# Minibinder variants against a Streptomycetaceae protein

The target is a putative restriction endonuclease domain-containing protein from Streptomycetaceae.

Target sequence: MSVLTQEGFEELARAGEHVDESLRLEFIDGKIGEKAVPGGDHGRIIEWLTRLCIQANTEWWLYPDQGLRVETYRKGNARPDGCLAPSGTFVGQGEWASADGVLMVVEVTSGDSDTGHRDRVEKPRAYAETGIPVYLLVDRTTCEVKVHSQPDGERYEMVATVPFGKTVTLPEPVGMELDTEPLKNWVR

Starting binder sequence: GPEIIYAWDLRTPDPMIRMAITEDNVAIIHLYDKNGEWLNGAVVDLDTGEAVDLDEPQDRVANYKVPR

Predicted structure:
Amino acid sequence: MSVLTQEGFEELARAGEHVDESLRLEFIDGKIGEKAVPGGDHGRIIEWLTRLCIQANTEWWLYPDQGLRVETYRKGNARPDGCLAPSGTFVGQGEWASADGVLMVVEVTSGDSDTGHRDRVEKPRAYAETGIPVYLLVDRTTCEVKVHSQPDGERYEMVATVPFGKTVTLPEPVGMELDTEPLKNWVR
Amino acid sequence: GPEIIYAWDLRTPDPMIRMAITEDNVAIIHLYDKNGEWLNGAVVDLDTGEAVDLDEPQDRVANYKVPR
Repeated sequence: MSVLTQEGFEELARAGEHVDESLRLEFIDGKIGEKAVPGGDHGRIIEWLTRLCIQANTEWWLYPDQGLRVETYRKGNARPDGCLAPSGTFVGQGEWASADGVLMVVEVTSGDSDTGHRDRVEKPRAYAETGIPVYLLVDRTTCEVKVHSQPDGERYEMVATVPFGKTVTLPEPVGMELDTEPLKNWVR
Repeated sequence: GPEIIYAWDLRTPDPMIRMAITEDNVAIIHLYDKNGEWLNGAVVDLDTGEAVDLDEPQDRVANYKVPR
């Protein structure tokens, strides 16, 4: 018996934000979780990636606050730290948008165990099930970048892991090289 | 009132936010301060999205033992 549908979760999340404006909920694998409040280093990483993505293609934007409907079967909701899509993709959509047109999602770890496990274990499966072509994980605890690609409906078939300081490929449809050396400066 | 069929707490170890769902698909949200004192809350019908603020805690939600 399903206790909470995607639609029900969305209404609960809206009500939660009314009770506490800082509450940012996700619904992954049928479980409600809370996003951590980002700090300045987190924001600098997102700023840095945004500049690189625009430089690679001026028609793109890395959206930092766009919630997505995810998981084909479980019907969940994610709040990626960055959502790369063509400019205008989310025009007219509300807080929770279709993931259609999304080229890449980005998660930057916050250090707490709940969100860390979600980013490393649950979200790769959820984003792959959704069919998002690339999932970039910036893991500030291990100081590694993980680039997930080739989703098959259950998992990403390719995972490239590099320590901070190395170059990694963001494959098609992103199609760019990422020099991760600057990330060494933003691990707080 | 309708029975609570699911509940969970966020921001533990002290319940900072408790959320409960009743058998009628209604969610009840309680917010507490760091001392465990109730601050405010809301009730939302999960089918319609209609929500109302609470003026006081609901004892059944405050005292509900969340399953592990």

All structures here are predicted, and the binding outcomes are computed from them rather than measured.

Step 1. The starting binder, the first parent sequence, receives R to L at position 11 and A to V at position 42. R11 forms salt bridges with target D20 and E34, while A42 grazes target V19. Swap these in and the binder ends up with weaker predicted binding. L11 rests against target L23 and E34, and V42 against target A15, H18 and V19. Either the lost charge or the added bulk could be responsible.

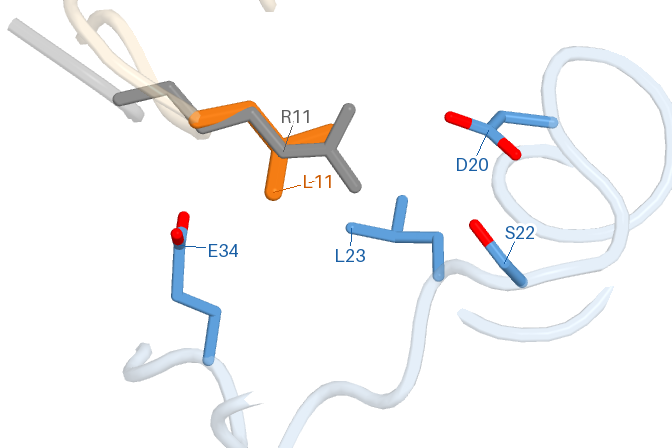
R to L at position 11, with the old side chain gray, the new one orange, and target D20, S22, L23 and E34 blue. Here and below, any dashes link polar atoms that lie close in one sampled model; a bond that most other predictions lack is treated as absent in the text.

Step 2. The replacements are L to D at position 10 and N to M at position 40. L10 lightly touches target L23, L25 and E34, as N40 does target V19. The model suggests that the pair leaves affinity far lower than before. No reliable pose emerges, so contacts cannot explain this, though an aspartate near target E34 might be repelled.

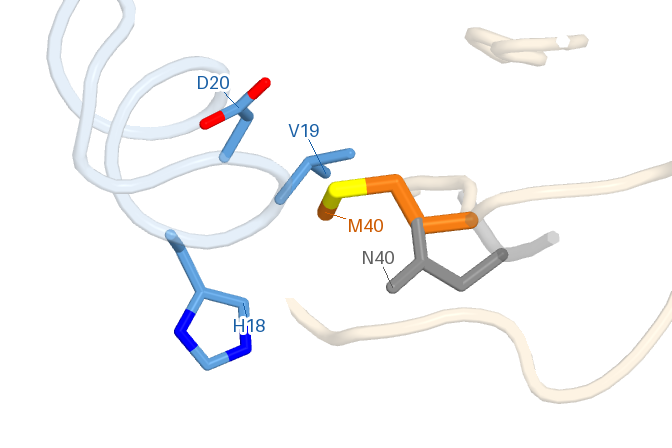
N to M at position 40, overlaid on the parent's pose, with target H18, V19 and D20.

Step 3. Y to N at position 6 accompanies L to Y at position 46. Y6, on strand 1, contacts target V3, and L46, in a loop, contacts target G8 and L12. It seems from the prediction that this variant binds far less strongly than the parent sequence. N6 hydrogen-bonds to the backbone of target S2, and Y46 finds no lasting partner. Lost hydrophobic packing at either site is a likely cause.

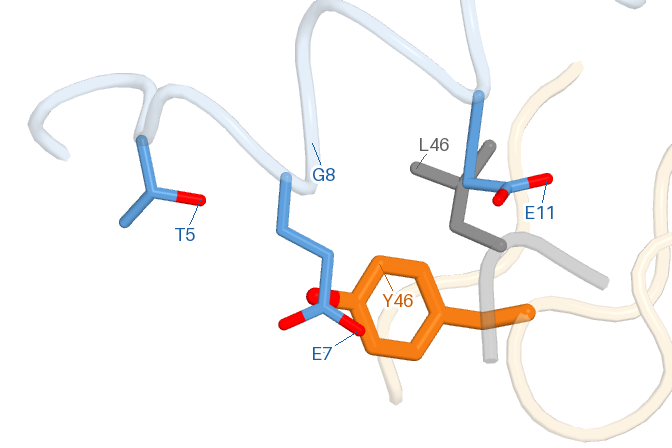
L to Y at position 46, with the parent overlaid on the variant's pose, near target T5, E7, G8 and E11.

Step 4. The replacements are W to V at position 8 and L to K at position 31. W8 lies against target L12 and I32, and L31, on strand 3, against target V19. Swap these in and the result is a stronger predicted binder, which becomes the parent sequence. V8 keeps target I32, whose backbone now hydrogen-bonds with binder Y6. K31 keeps target V19 and adds a salt bridge to target D20. Lysine plausibly suits this spot by offering both a nonpolar stem and a charged tip, though either replacement may contribute.

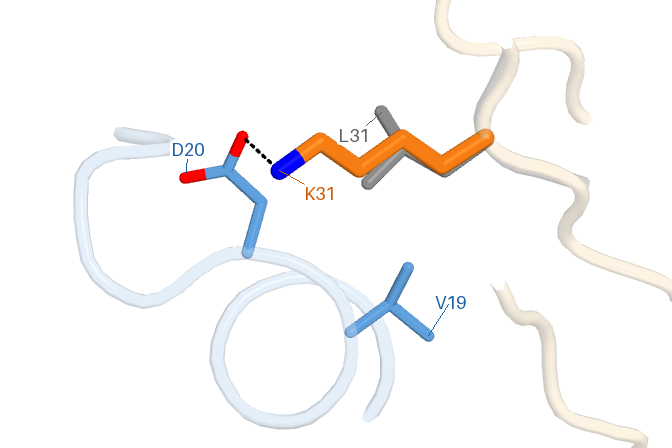
L to K at position 31, with target V19 and D20.

Step 5. R to M at position 11 comes with I to M at position 17. R11 pairs with target D20 and E34, and I17 touches target L23. The model suggests that affinity stays about where it was, and neither replacement is kept. M11 has no stable contact, while M17 spreads across target V19, D20 and L23. That packing may offset the lost salt bridges, or those bridges may be worth little.

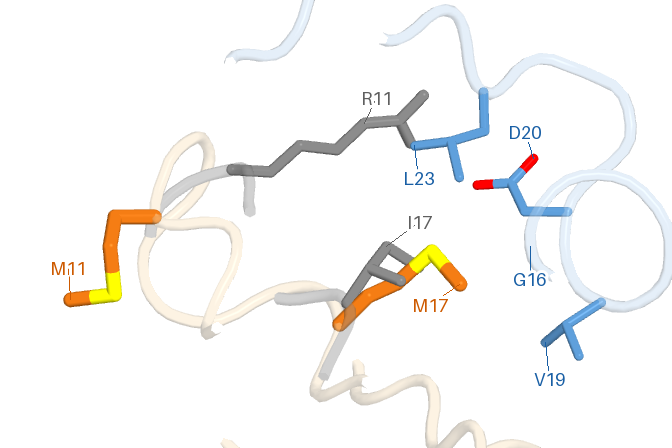
R to M at position 11 and I to M at position 17, with the parent overlaid on the variant's pose, near target G16, V19, D20 and L23.

Step 6. The replacements are R to H at position 11 and I to D at position 21. R11 bridges target D20 and E34, and I21, on strand 2, contacts target L4. This variant seems, as modelled, to bind far less strongly than the parent sequence. Its pose is too uncertain to read, but a charge beside a target leucine is probably costly.

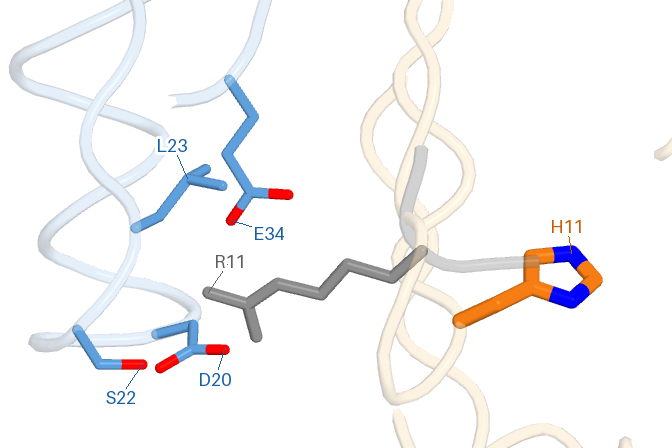
R to H at position 11, with target D20, S22, L23 and E34.

Step 7. N to F at position 40 replaces a strand 4 residue that hydrogen-bonds to the backbone of target V19. Swap it in and the design is expected to bind much like the parent sequence, which stays. F40 leans on target H18 and V19, apparently trading a hydrogen bond for packing of similar value.

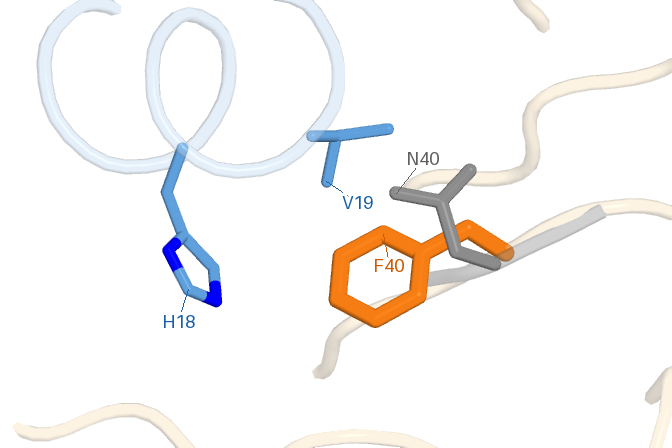
N to F at position 40, with target H18 and V19.

Step 8. V to W at position 8 accompanies D to Q at position 53. V8 touches target I32, and D53 hydrogen-bonds to target H18. The model suggests that the pair leaves affinity about unchanged, so the parent sequence stands. W8 regains target L12, binder Y6 loses target I32, and Q53 only brushes target H18. Tolerance of tryptophan hints that binder K31 matters more than V8 in step 4, although neither is tested alone.

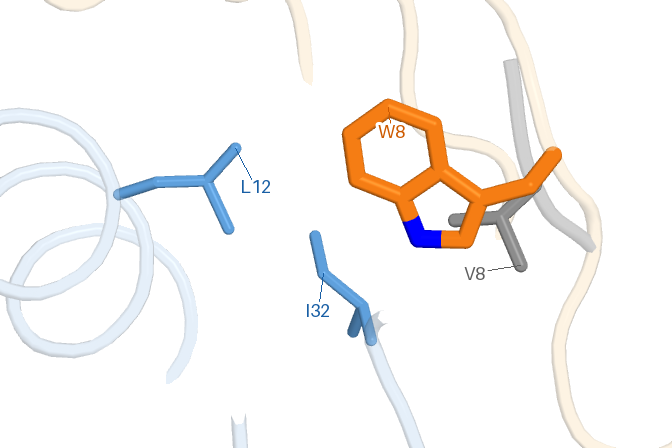
V to W at position 8, with target L12 and I32.

Step 9. The replacements are L to Q at position 10 and L to I at position 46. L10 skims target L23, L25 and E34, while L46 sits against target E11 and L12. It seems from the model that this variant binds less strongly than the parent sequence. The binder shifts, Q10 makes no consistent contact, and I46 meets target G8 instead. Leucine's shape or hydrophobicity may help seat the binder at either position.

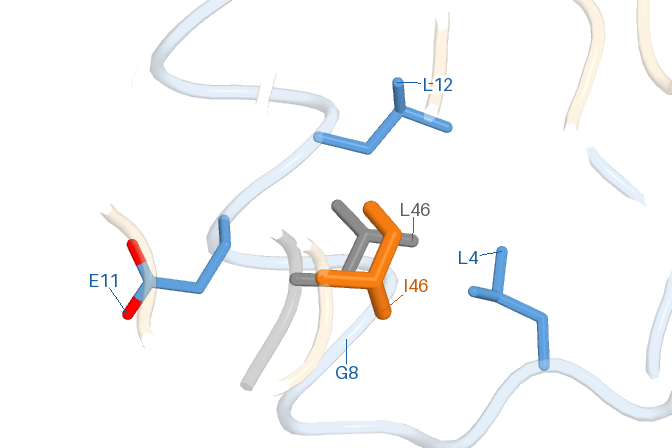
L to I at position 46, with target L4, G8, E11 and L12.

Step 10. P to R at position 15 changes a strand 2 residue with no regular target contact. Swap it in and the binder ends up stronger in the prediction, becoming the parent sequence. R15 forms salt bridges with target D20 and E34, while binder R11 gives up its bridge to D20. Position 15 appears well placed to supply positive charge to this acidic pair.

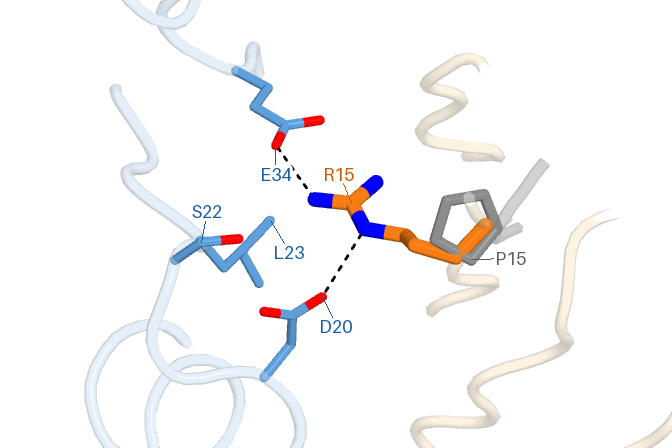
P to R at position 15, with target D20, S22, L23 and E34.

Step 11. K to L at position 31 comes with G to A at position 41. K31 lies along target V19 and pairs with target D20, while G41 grazes that valine. The model suggests that these leave affinity lower than before. The binder moves, L31 contacts target V19, D20 and L23, and A41 remains marginal. The added packing probably fails to replace the salt bridge.

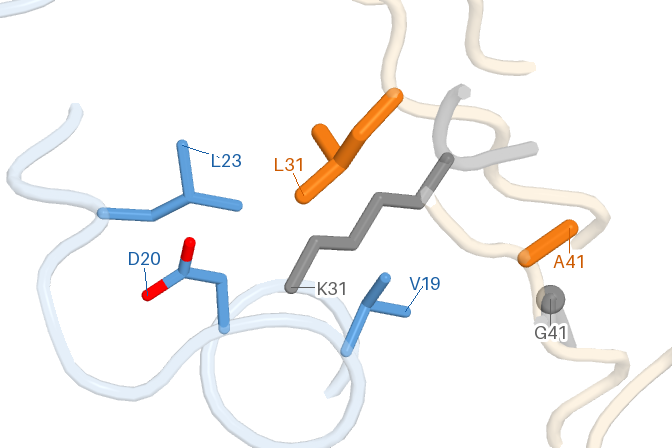
K to L at position 31 and G to A at position 41, with target V19, D20 and L23.

Step 12. The replacements are R to L at position 15 and K to R at position 31. Both old residues form salt bridges with target D20, and R15 also with target E34. In the prediction, this variant seems to bind far less strongly than the parent sequence. R31 preserves the lysine's contacts, whereas L15 scarcely reaches target D20, making the lost charge at position 15 the likelier cause.

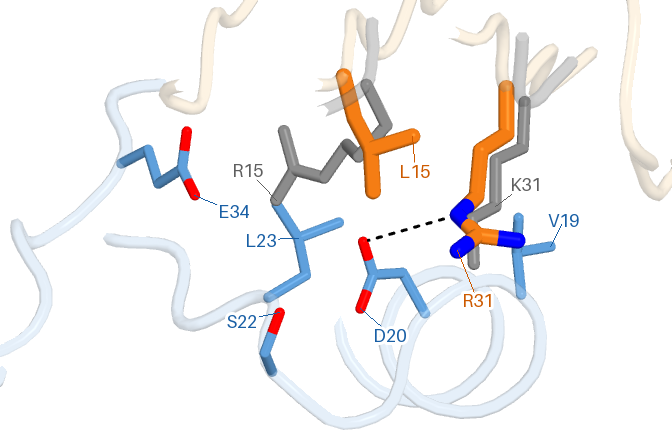
R to L at position 15 and K to R at position 31, with target V19, D20, S22, L23 and E34.

Step 13. I to L at position 21 accompanies K to L at position 31. I21 contacts target L4, and K31 contacts target V19 and D20. Swap these in and the result is a weaker predicted binder. The pose changes, L21 leaves target L4, and L31 packs without a salt bridge. The resemblance to step 11 points toward the missing lysine, though position 21 may contribute.

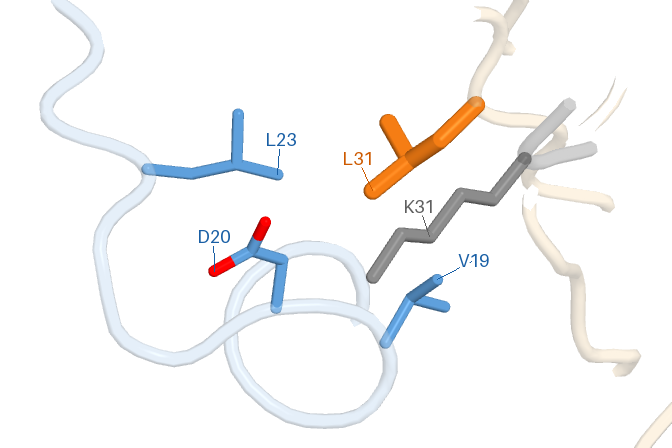
K to L at position 31, with target V19, D20 and L23.

Step 14. A to I at position 51 alters a strand 5 residue that has no persistent target contact. The model suggests that this leaves affinity higher than before, and the variant becomes the parent sequence. I51 rests on target A15 and H18, and binder D53 also packs against that histidine. The larger side chain likely fills space beside the target helix that alanine leaves empty.

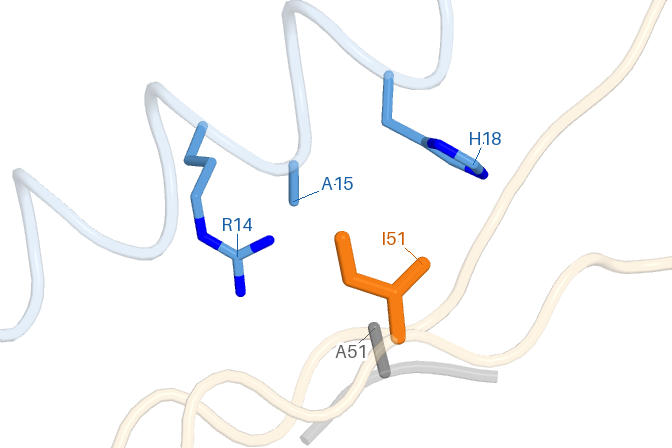
A to I at position 51, with target R14, A15 and H18.

Step 15. The replacements are M to F at position 19 and G to N at position 49. M19 contacts target L12 and L25, and the G49 backbone hydrogen-bonds to target R14. This variant seems, as computed, to bind less strongly than the parent sequence. F19 adds target L23, while N49 trades the hydrogen bond for contact with target E11, which binder L46 loses. The ring may be too bulky, or the backbone at position 49 may favor glycine.

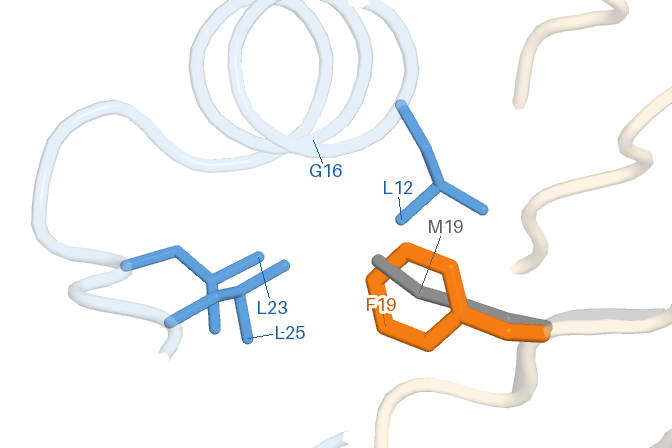
M to F at position 19, with target L12, G16, L23 and L25.

Step 16. R to Y at position 15 comes with I to D at position 21. R15 pairs with target D20 and E34, and I21 touches target L4. Swap these in and predicted binding ends up weaker. Y15 offers only a hydrogen bond to target E34, and D21 hardly meets target L4. Lost charge pairing and lost hydrophobic contact could both matter.

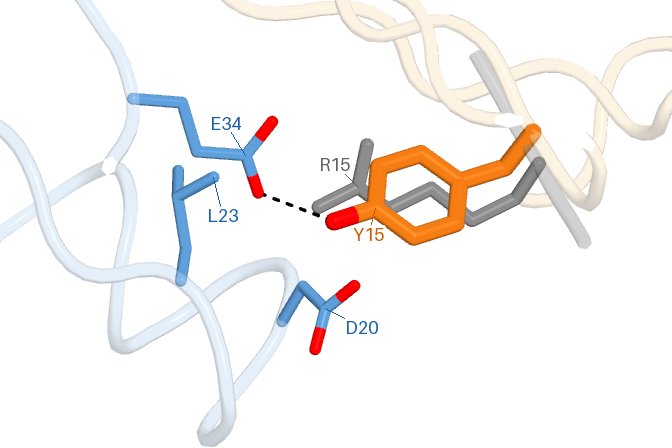
R to Y at position 15, with target D20, L23 and E34.

Step 17. M to I at position 19 replaces the strand 2 residue facing target L12 and L25. The model suggests that this leaves affinity about where it was, and the parent sequence stays. I19 contacts the same leucines, so either aliphatic side chain appears adequate.

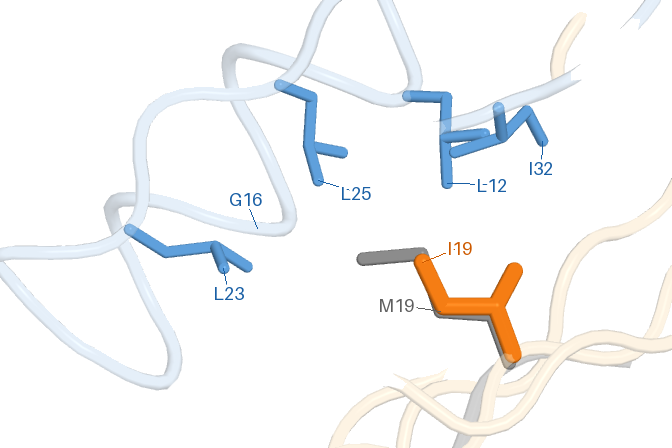
M to I at position 19, with target L12, G16, L23, L25 and I32.

Step 18. M to I at position 19 is combined with D to E at position 59. M19 contacts target L12 and L25, while D59, in the binder's helix, has no stable target contact. It seems from the prediction that this variant binds more strongly than the parent sequence, and both replacements are kept. I19 retains the leucines and E59 stays unengaged, while binder I21 gains target V3 and binder L46 gains target G8. Comparison with step 17 implicates E59, but its contacts do not explain the gain.

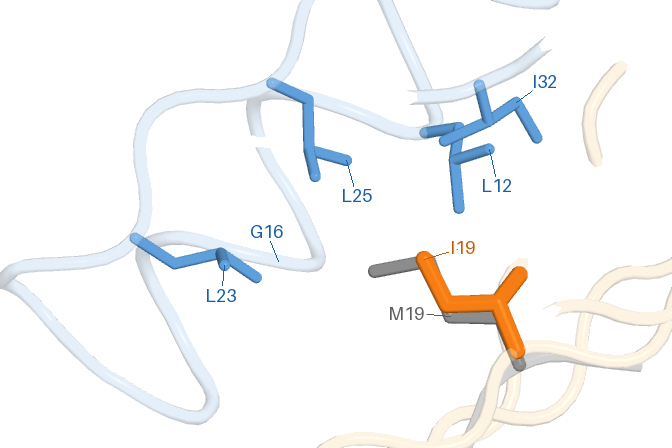
M to I at position 19, with target L12, G16, L23, L25 and I32.

The best design overall comes from step 18 and is predicted to bind far more strongly than the start, with a confidently modelled interface. It carries the new residues V8, R15, I19, K31, I51 and E59.

Final binder sequence: GPEIIYAVDLRTPDRMIRIAITEDNVAIIHKYDKNGEWLNGAVVDLDTGEIVDLDEPQERVANYKVPR

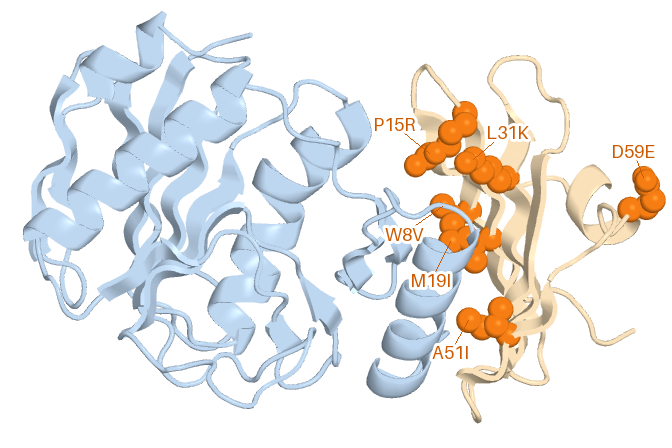
The final complex, with the target pale blue, the binder pale orange and side chains that differ from the start as orange spheres.

The predictions favor a hydrophobic binder face with positive charges beside it. Binder R15 pairs with target D20 and E34, and binder K31 with target D20. The nonpolar positions suit methionine or isoleucine at 19 against target L12 and L25, isoleucine at 21 against target V3 and L4, leucine at 46 along the target helix, and isoleucine at 51 against target A15 and H18. Binder Y6, G49 and D53 add hydrogen bonds, while positions 8 and 40 appear to tolerate an aromatic ring.

The predictions disfavor variants that remove the charge at binder position 15 or 31, put polar or acidic residues at 10 or 21, or replace the leucine at 46. These cautions come from paired replacements, so each position's share remains an inference.